# Varying a minibinder against SoxY

The binder covers a group of β-strands, their adjoining loops and part of a helix on SoxY, a bacterial carrier protein in thiosulfate oxidation. A short binder strand pairs with one of SoxY's strands, while the binder's second helix lies across the largely nonpolar surface beside it.

Target sequence: MHQRRRMLVQLTALTGLMVSAGLLSPVRAQEWNAAAFKAKTVEDVLKVLDSEQAPEESSMVKLSAPDVADNGALVPIGVETSLPATELAILVQKNPSPLAALFKLPPGTESYVMTRVKMNESSRVYALAKVDGRWLMTSKEVMVTLGGCGA

Starting binder: QPLTNFRLKDGREIPPVELPDSEPASREEAERIMLAAAENVREQIKRLKSPADREAAKELYRSVVQNYLSQFGLEADEELMRKVDEILNQ

Co-folded model of the target and the binder:
């Protein structure tokens, strides 16, 4: 954690003073994401994302995913909502690290992402959107033929 | 198909360059792909009208790099993120 803050040579004069919130934000966001990406189950990912409340099932979150994907290395997954989300996430239940993607949406960004995720095997896929400090969720089963990578 | 698409307030998408349908063979290859894509993203960022939109796009691409490496069991380290930032700010 602290090693990354010491990397900024221009901040040596700032290191003699309190580091500004702006300089800490990128480092804190990076470390926060690392913990979530290291969690090994959907339940543990969700606890890192919000230790107080489980996500709420909501039809306001739209998950775009094929029913069957031919290439598990790069499965197209989309998450979208008409609500003003501050974060979007994609989880793949049976991946060794179920958090496949986490995006913090800056102001002025629509609540939309289309991306490619790795799926080691057929699995339930979860789409999450953080709205007003609370995670909303939907999910579906996605089959991967020929056991993509990850033997 | 582009690796990741977002939509900004002005309606533009910021896709990385299209990539092969195979996972990278090594950390070095994954990093090379993300650095090459950063050059294309930089050029698309320059076309955005507002400084706020440009900064948002840079932050979103940083997330793309982190998510890409994480999907292959890799971690985007400080050196990679520094190189990405250098390219995006050219």
């Amino acid at each position: 954690m602290h090693q990354r803050r010491r990397m900024l040579v221009q901040l040596t004069a700032l290191t003699g003073l309190m580091v500004s919130a702006g300089l800490l934000s990128p480092v804190r966001a990076q470390e926060w994401n690392a913990a979530a990406f290291k969690a090994k189950t959907v339940e543990d990912v969700l606890k890192v994302l919000d230790s107080e409340q489980a996500p709420e099932e909501s039809s306001m979150v739209k998950l775009s995913a094929p029913d069957v994907a031919d290439n598990g290395a790069l499965v197209p997954i989309g998450v979208e909502t008409s609500l003003p989300a501050t974060e979007l996430a994609i989880l793949v239940q049976k991946n060794p690290s179920p958090l496949a993607a986490l995006f913090k949406l800056p102001p002025g960004t629509e609540s939309y992402v289309m991306t490619r995720v790795k799926m080691n095997e057929s699995s339930r896929v979860y789409a999450l959107a953080k709205v007003d400090g609370r995670w909303l969720m939907t999910s579906k089963e996605v089959m991967v033929t020929l056991g993509g990578c990850g033997a | 198909q582009p690796l990741t698409n977002f939509r900004l307030k002005d309606g533009r998408e910021i896709p990385p360059v299209e990539l092969p349908d195979s996972e990278p063979a090594s950390r070095e290859e994954a990093e090379r792909i993300m650095l090459a894509a950063a050059e294309n993203v930089r050029e698309q960022i320059k076309r955005l009208k507002s400084p706020a939109d440009r900064e948002a796009a840079k932050e979103l691409y940083r997330s793309v790099v982190q998510n890409y490496l994480s999907q292959f069991g890799l971690e985007a380290d400080e050196e990679l993120m520094r190189k990405v930032d250098e390219i995006l700010n050219q």

All structures here are computed rather than measured, and each change in binding reflects how a structure prediction model rates that variant's interface. Every step makes its replacements in the baseline, the best binder up to that point.

## Step 1: Threonine in place of Ala76

Q: Ala76 sits in a binder loop with no steady hold on SoxY. What does threonine do there?

A: Predicted binding is essentially unchanged, and the baseline stays. Thr76 also finds no lasting partner, which probably explains the indifference.

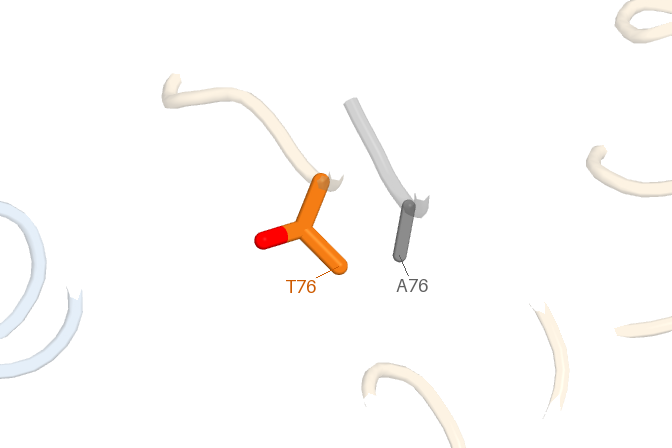
Threonine (orange) in place of Ala76 (gray), with no target residue, otherwise blue, near enough to draw. Each close-up shows one of several predicted models, with close polar atoms joined by dashes; the text goes by what most predictions agree on, which may be fewer bonds.

## Step 2: Methionine in place of Phe6, glutamate in place of Leu60

Q: Phe6, just past the binder's strand, rests against SoxY's Phe103 and Val113, while Leu60 in the second helix meets SoxY's Pro106. What happens with methionine at 6 and glutamate at 60?

A: The predicted loss is large, and both are dropped. The binder can no longer be placed reliably, so its contacts cannot be read. Removing an aromatic ring and bringing a charge to a nonpolar contact could each contribute.

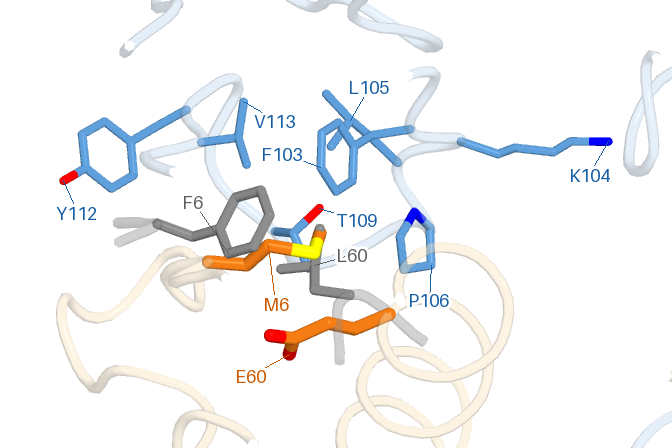
Methionine in place of Phe6 and glutamate in place of Leu60, near SoxY's Phe103, Pro106 and Val113.

## Step 3: Proline in place of Leu3

Q: Leu3, in the binder's strand, hydrogen-bonds through its backbone to SoxY's Thr115 and Arg116 and leans on that arginine. How does proline fare?

A: Predicted binding is stronger, and Pro3 enters the baseline. Both hydrogen bonds survive, although the packing against Arg116 goes, as do binder Gln71's bonds to the target backbone. The contacts do not explain the gain; proline's ring may steady the chain in a suitable shape.

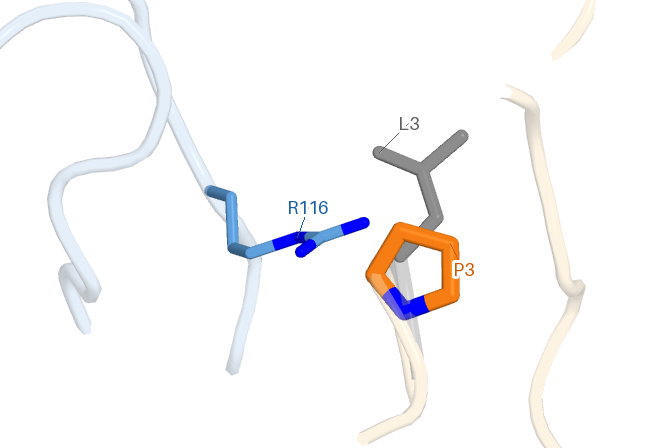
Proline in place of Leu3, beside SoxY's Arg116.

## Step 4: Tyrosine in place of Phe6, aspartate in place of Glu59

Q: Phe6 touches the target's Phe103 and Val113, and Glu59 in the second helix touches the target's Pro106. What follows from tyrosine at 6 and the shorter aspartate at 59?

A: A large predicted loss follows, so neither is kept. Tyr6 retains both partners, but the binder shifts, Asp59 loses Pro106, and binder Asn67 leaves Phe103. The added hydroxyl may suit this nonpolar patch poorly, though the shortened acid could also be responsible.

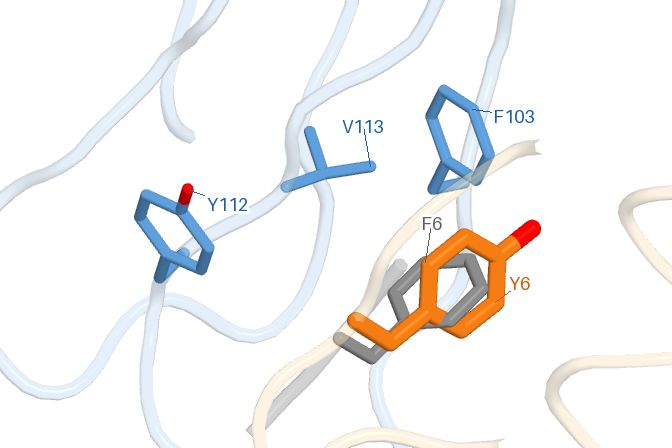
Tyrosine in place of Phe6, with SoxY's Phe103, Tyr112 and Val113.

## Step 5: Leucine in place of Phe6

Q: Suppose Phe6 alone changes, offering SoxY's Phe103 and Val113 a leucine. Does the ring matter?

A: Predicted binding is weaker, and Phe6 stays. The binder shifts, Leu6 holds only Val113, and binder Asn67 also loses Phe103. In this baseline, the smaller side chain seems to span the patch less well.

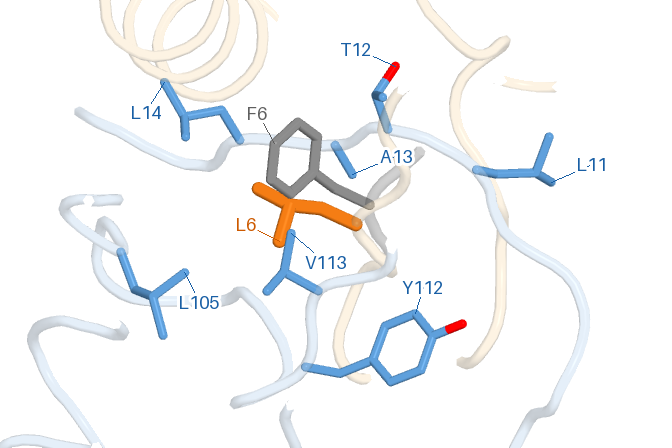
Leucine in place of Phe6 near SoxY's Leu105, Tyr112 and Val113, with the old binder overlaid on the new pose.

## Step 6: Valine in place of Asn5, asparagine in place of Arg7

Q: Asn5 in the binder's strand pairs backbones with SoxY's Met114. Arg7, in the following loop, forms salt bridges with SoxY's Glu80 and Glu110 and lies against its Tyr112. What about valine at 5 and asparagine at 7?

A: The pair brings a predicted loss and is set aside. The backbone bonds persist, and Asn7 touches Tyr112 and hydrogen-bonds to Glu110, but both salt bridges vanish. Losing a positive charge beside two acids is the likelier cause, although valine's share is unknown.

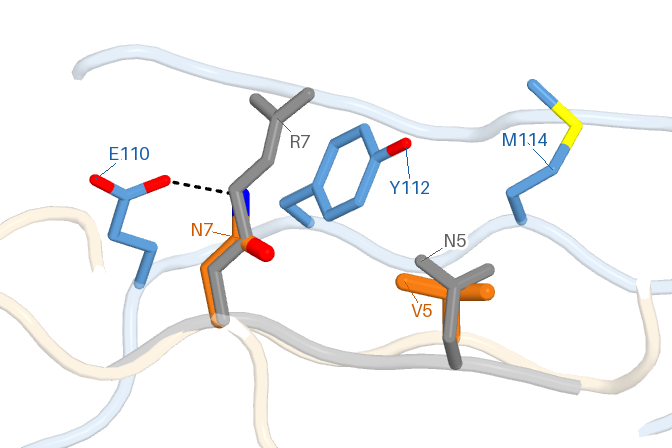
Valine in place of Asn5 and asparagine in place of Arg7 near SoxY's Glu110, Tyr112 and Met114, with the old binder overlaid on the new pose.

## Step 7: Lysine in place of Pro3, phenylalanine in place of Leu8

Q: Pro3 makes backbone bonds to the target's Thr115 and Arg116, while loop residue Leu8 only grazes the target's Gly108 to Glu110. How do lysine at 3 and phenylalanine at 8 compare?

A: They give a predicted gain, and both join the baseline. Neither does more than brush SoxY, but binder Phe6 now reaches the target's Leu105 and binder Ile14 its Thr109. The benefit may come indirectly from a better-seated loop, and it cannot be assigned to either replacement.

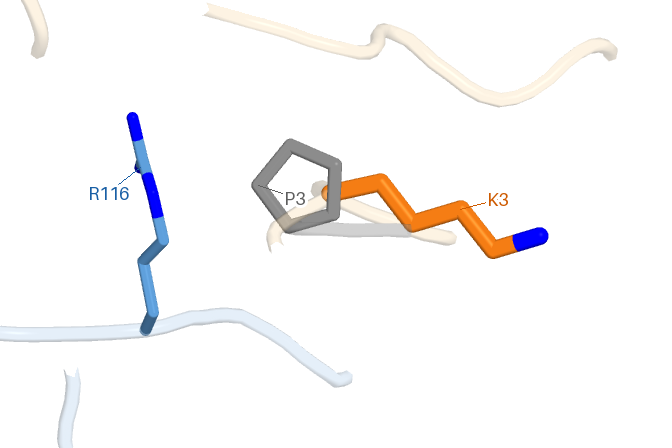
Lysine in place of Pro3, beside SoxY's Arg116.

## Step 8: Arginine in place of Leu60, serine in place of Asn67

Q: Along the second helix, Leu60 covers SoxY's Pro106, and Asn67 bonds to the backbone of SoxY's Leu102 while touching its Phe103. What do arginine at 60 and serine at 67 bring?

A: Predicted binding is far weaker, and the baseline stands. No dependable arrangement of the complex emerges. As in step 2, a charge at 60 is suspect but not isolated, and serine may be too short for asparagine's hydrogen bond.

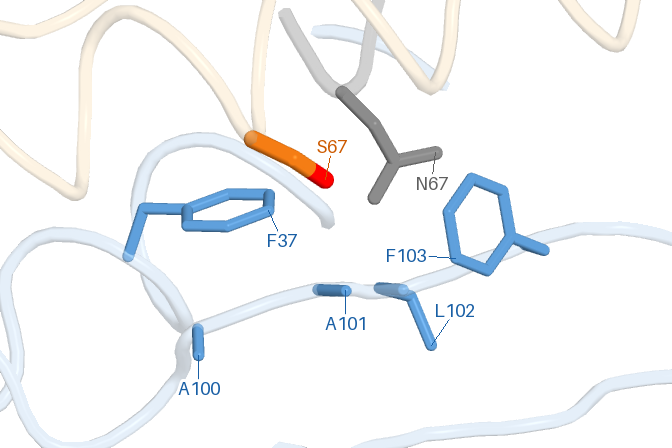
Serine in place of Asn67, with SoxY's Phe37 and Ala100 to Phe103.

## Step 9: Glycine in place of Gln1

Q: Gln1, at the binder's tip, has no regular target partner. What if it becomes glycine?

A: The prediction holds level, and Gln1 remains. Gly1 is equally unattached, so this side chain probably contributes little.

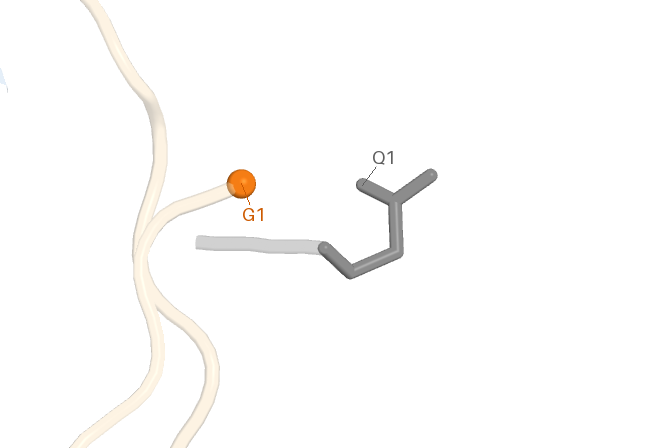
Glycine in place of Gln1, with the old binder overlaid on the new pose and no target residue in range.

## Step 10: Glutamate in place of Val64

Q: Val64 in the second helix just skims SoxY's Phe103. How is a glutamate received?

A: Predicted binding is about the same, so valine stays. Glu64 also only skims the ring, perhaps leaving its charge room to stay hydrated. Elsewhere, contacts lost with SoxY's Phe103 and Leu105 may be offset by new ones with its Phe37, Lys38 and Lys104.

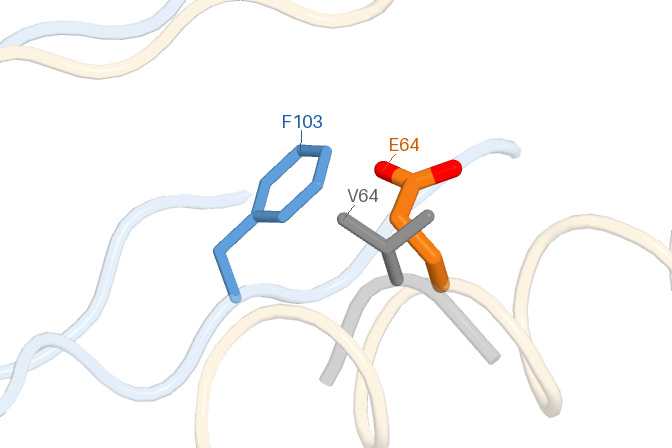
Glutamate in place of Val64, beside SoxY's Phe103.

## Step 11: Leucine in place of Phe6, phenylalanine in place of Ser70

Q: Phe6 now meets the target's Phe103, Leu105 and Val113, and Ser70 in the second helix meets its Phe37. What comes of leucine at 6 with phenylalanine at 70?

A: There is no clear predicted gain or loss, and neither is adopted. The binder shifts, Leu6 keeps Phe103 and Val113, and Phe70 touches SoxY's Ala34 and Phe37. The new ring may compensate for leucine, or this baseline may accommodate leucine better than the one in step 5.

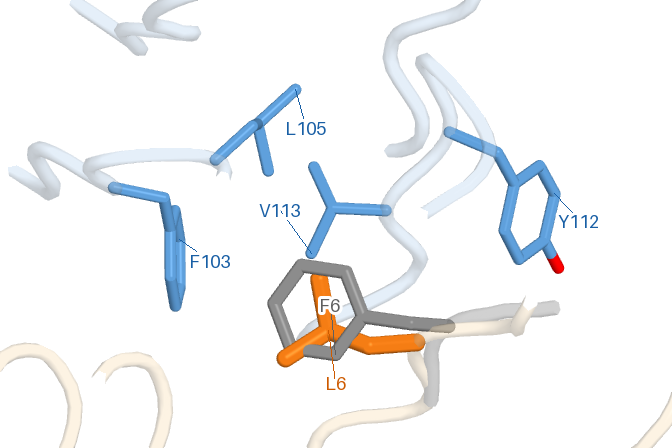
Leucine in place of Phe6, with SoxY's Phe103, Leu105, Tyr112 and Val113.

## Step 12: Tyrosine in place of Ser70

Q: With Phe6 intact, what happens when tyrosine takes over Ser70's contact with SoxY's Phe37?

A: Predicted binding hardly moves, and serine is retained. Tyr70 reaches both Ala34 and Phe37 on the target, so extra contact here apparently adds little by itself.

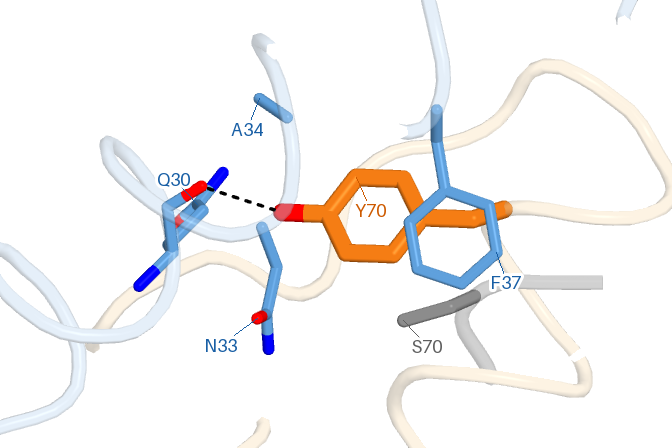
Tyrosine in place of Ser70, with SoxY's Gln30, Asn33, Ala34 and Phe37.

## Step 13: Aspartate in place of Asn67

Q: Asn67 bonds to the backbone of SoxY's Leu102 and rests on its Phe103. How does the similarly shaped aspartate do?

A: The result is a predicted loss, and asparagine stays. Asp67 lies against the target's Ala101 and Phe103 but lacks the Leu102 bond. Asparagine's amide can donate a hydrogen bond and aspartate's carboxylate cannot, which likely accounts for the difference.

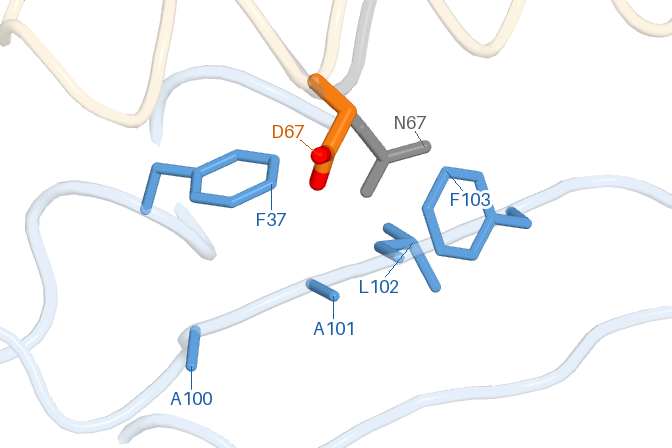
Aspartate in place of Asn67, with SoxY's Phe37 and Ala100 to Phe103.

## Step 14: Isoleucine in place of Phe6

Q: Phe6 sits among SoxY's Phe103, Leu105 and Val113. What does isoleucine make of these nonpolar neighbours?

A: Predicted binding is much weaker, so Phe6 is kept. The binder shifts, with Ile6 touching the target's Thr109 and Val113, and the binder's Leu60 and Asn67 come off SoxY's Pro106 and Phe103, respectively. Isoleucine branches next to the backbone and probably imitates the ring's reach less well than leucine does.

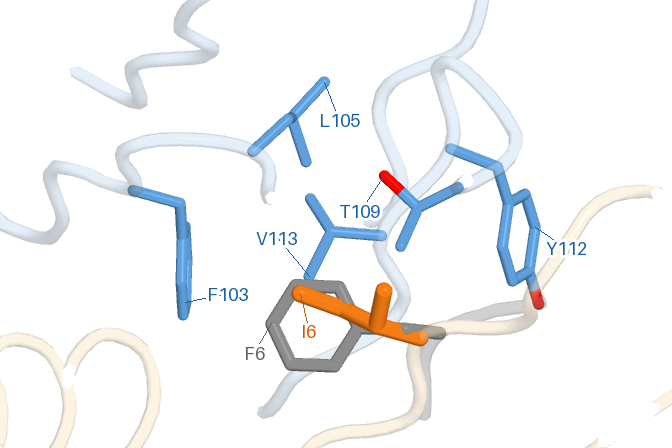
Isoleucine in place of Phe6, with SoxY's Phe103, Leu105, Thr109 and Val113.

## Step 15: Phenylalanine in place of Leu19

Q: Leu19 lies in a binder loop without persistent target contact. Does phenylalanine change anything?

A: Predicted binding stays level, and Leu19 remains. Binder Asp21 loses touch with SoxY's Leu74, while Phe19 gains no steady partner, so its bulk seems to go unused.

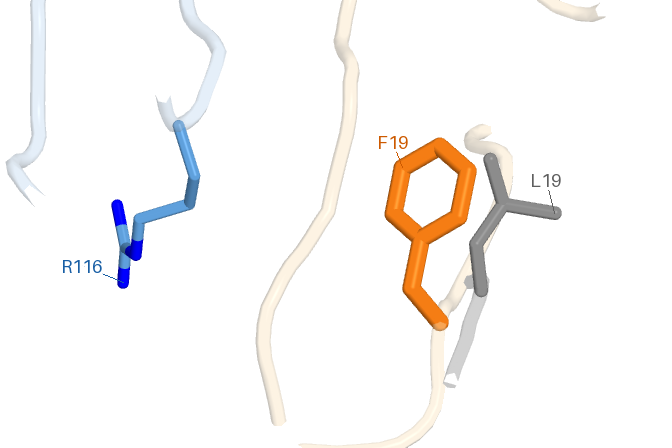
Phenylalanine in place of Leu19, near SoxY's Arg116.

## Step 16: Glutamine in place of Ser63

Q: From the second helix, Ser63 makes only glancing contact with SoxY's Leu102 to Lys104. How does glutamine fare?

A: It yields a predicted gain and joins the baseline. Gln63 settles against the target's Phe103 and Lys104 and hydrogen-bonds to the Lys104 backbone. Binder Gln71 also engages SoxY's Arg116 and Val117, although binder Thr4 leaves Phe103. The longer side chain plausibly closes a gap that serine spans only marginally.

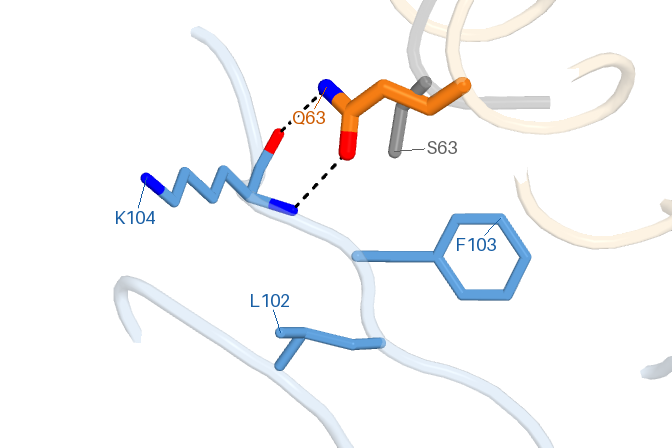
Glutamine in place of Ser63, with SoxY's Leu102, Phe103 and Lys104.

## Step 17: Proline in place of Asn5, glutamate in place of Ala36

Q: Asn5 pairs backbones with SoxY's Met114, while Ala36 in the binder's first helix has no steady target contact. What results from proline at 5 and glutamate at 36?

A: The predicted loss is large, and both are discarded. The binder shifts, Pro5 merely grazes SoxY's Tyr112, the Met114 bond disappears, and binder Thr4 lets go of the target's Thr115. Proline lacks a backbone NH and probably disrupts the strand pairing that valine preserves in step 6, though Glu36 may contribute.

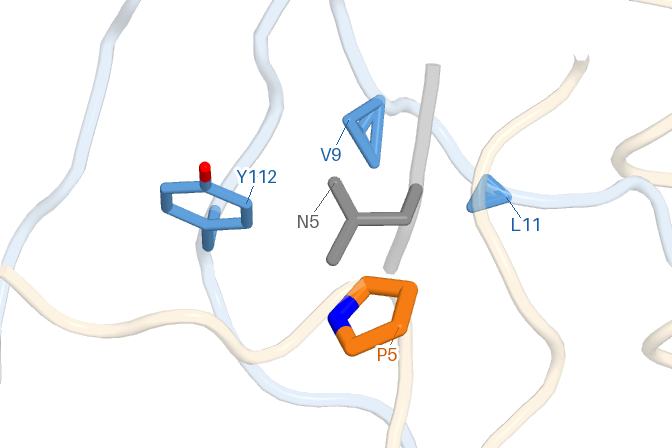
Proline in place of Asn5 near SoxY's Val9, Leu11 and Tyr112, with the old binder overlaid on the new pose.

## The best design and what SoxY wants

The best variant comes from step 16, with lysine in place of Leu3, phenylalanine in place of Leu8 and glutamine in place of Ser63. Its predicted binding is far stronger than the starting binder's, and its interface is modelled with confidence.

Final binder: QPKTNFRFKDGREIPPVELPDSEPASREEAERIMLAAAENVREQIKRLKSPADREAAKELYRQVVQNYLSQFGLEADEELMRKVDEILNQ

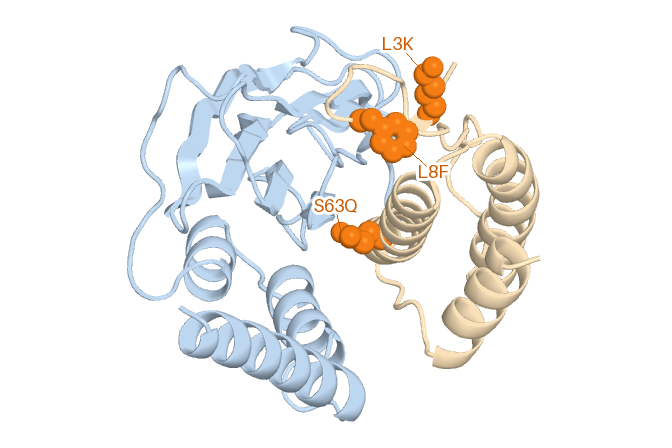
The final complex, with SoxY pale blue, the binder pale orange and the side chains that differ from the start as orange spheres.

The predictions favor a binder that approaches SoxY's Phe103 with both an extended segment and a helix. In the extended segment, binder positions 5, 7 and 9 pair backbones with the target's Met114, Glu110 and Gly108. Phenylalanine is the preferred side chain at 6, spanning SoxY's Phe103, Leu105 and Val113. Arginine at 7 appears useful, and Lys3 and Phe8 are supported only as a pair.

On the helix, the predictions favor neutral amides that reach the target backbone: glutamine at 63 for SoxY's Lys104 and asparagine at 67 for its Leu102. A nonpolar residue such as leucine at 60 probably suits the target's Pro106.

They argue against isoleucine at 6, less consistently against leucine there, and against aspartate at 67. Proline at 5, methionine or tyrosine at 6, aspartate at 59, a charge at 60 and serine at 67 also look risky, though each appears only alongside another replacement. The single replacements at binder positions 1, 19, 64, 70 and 76 offer no predicted gain.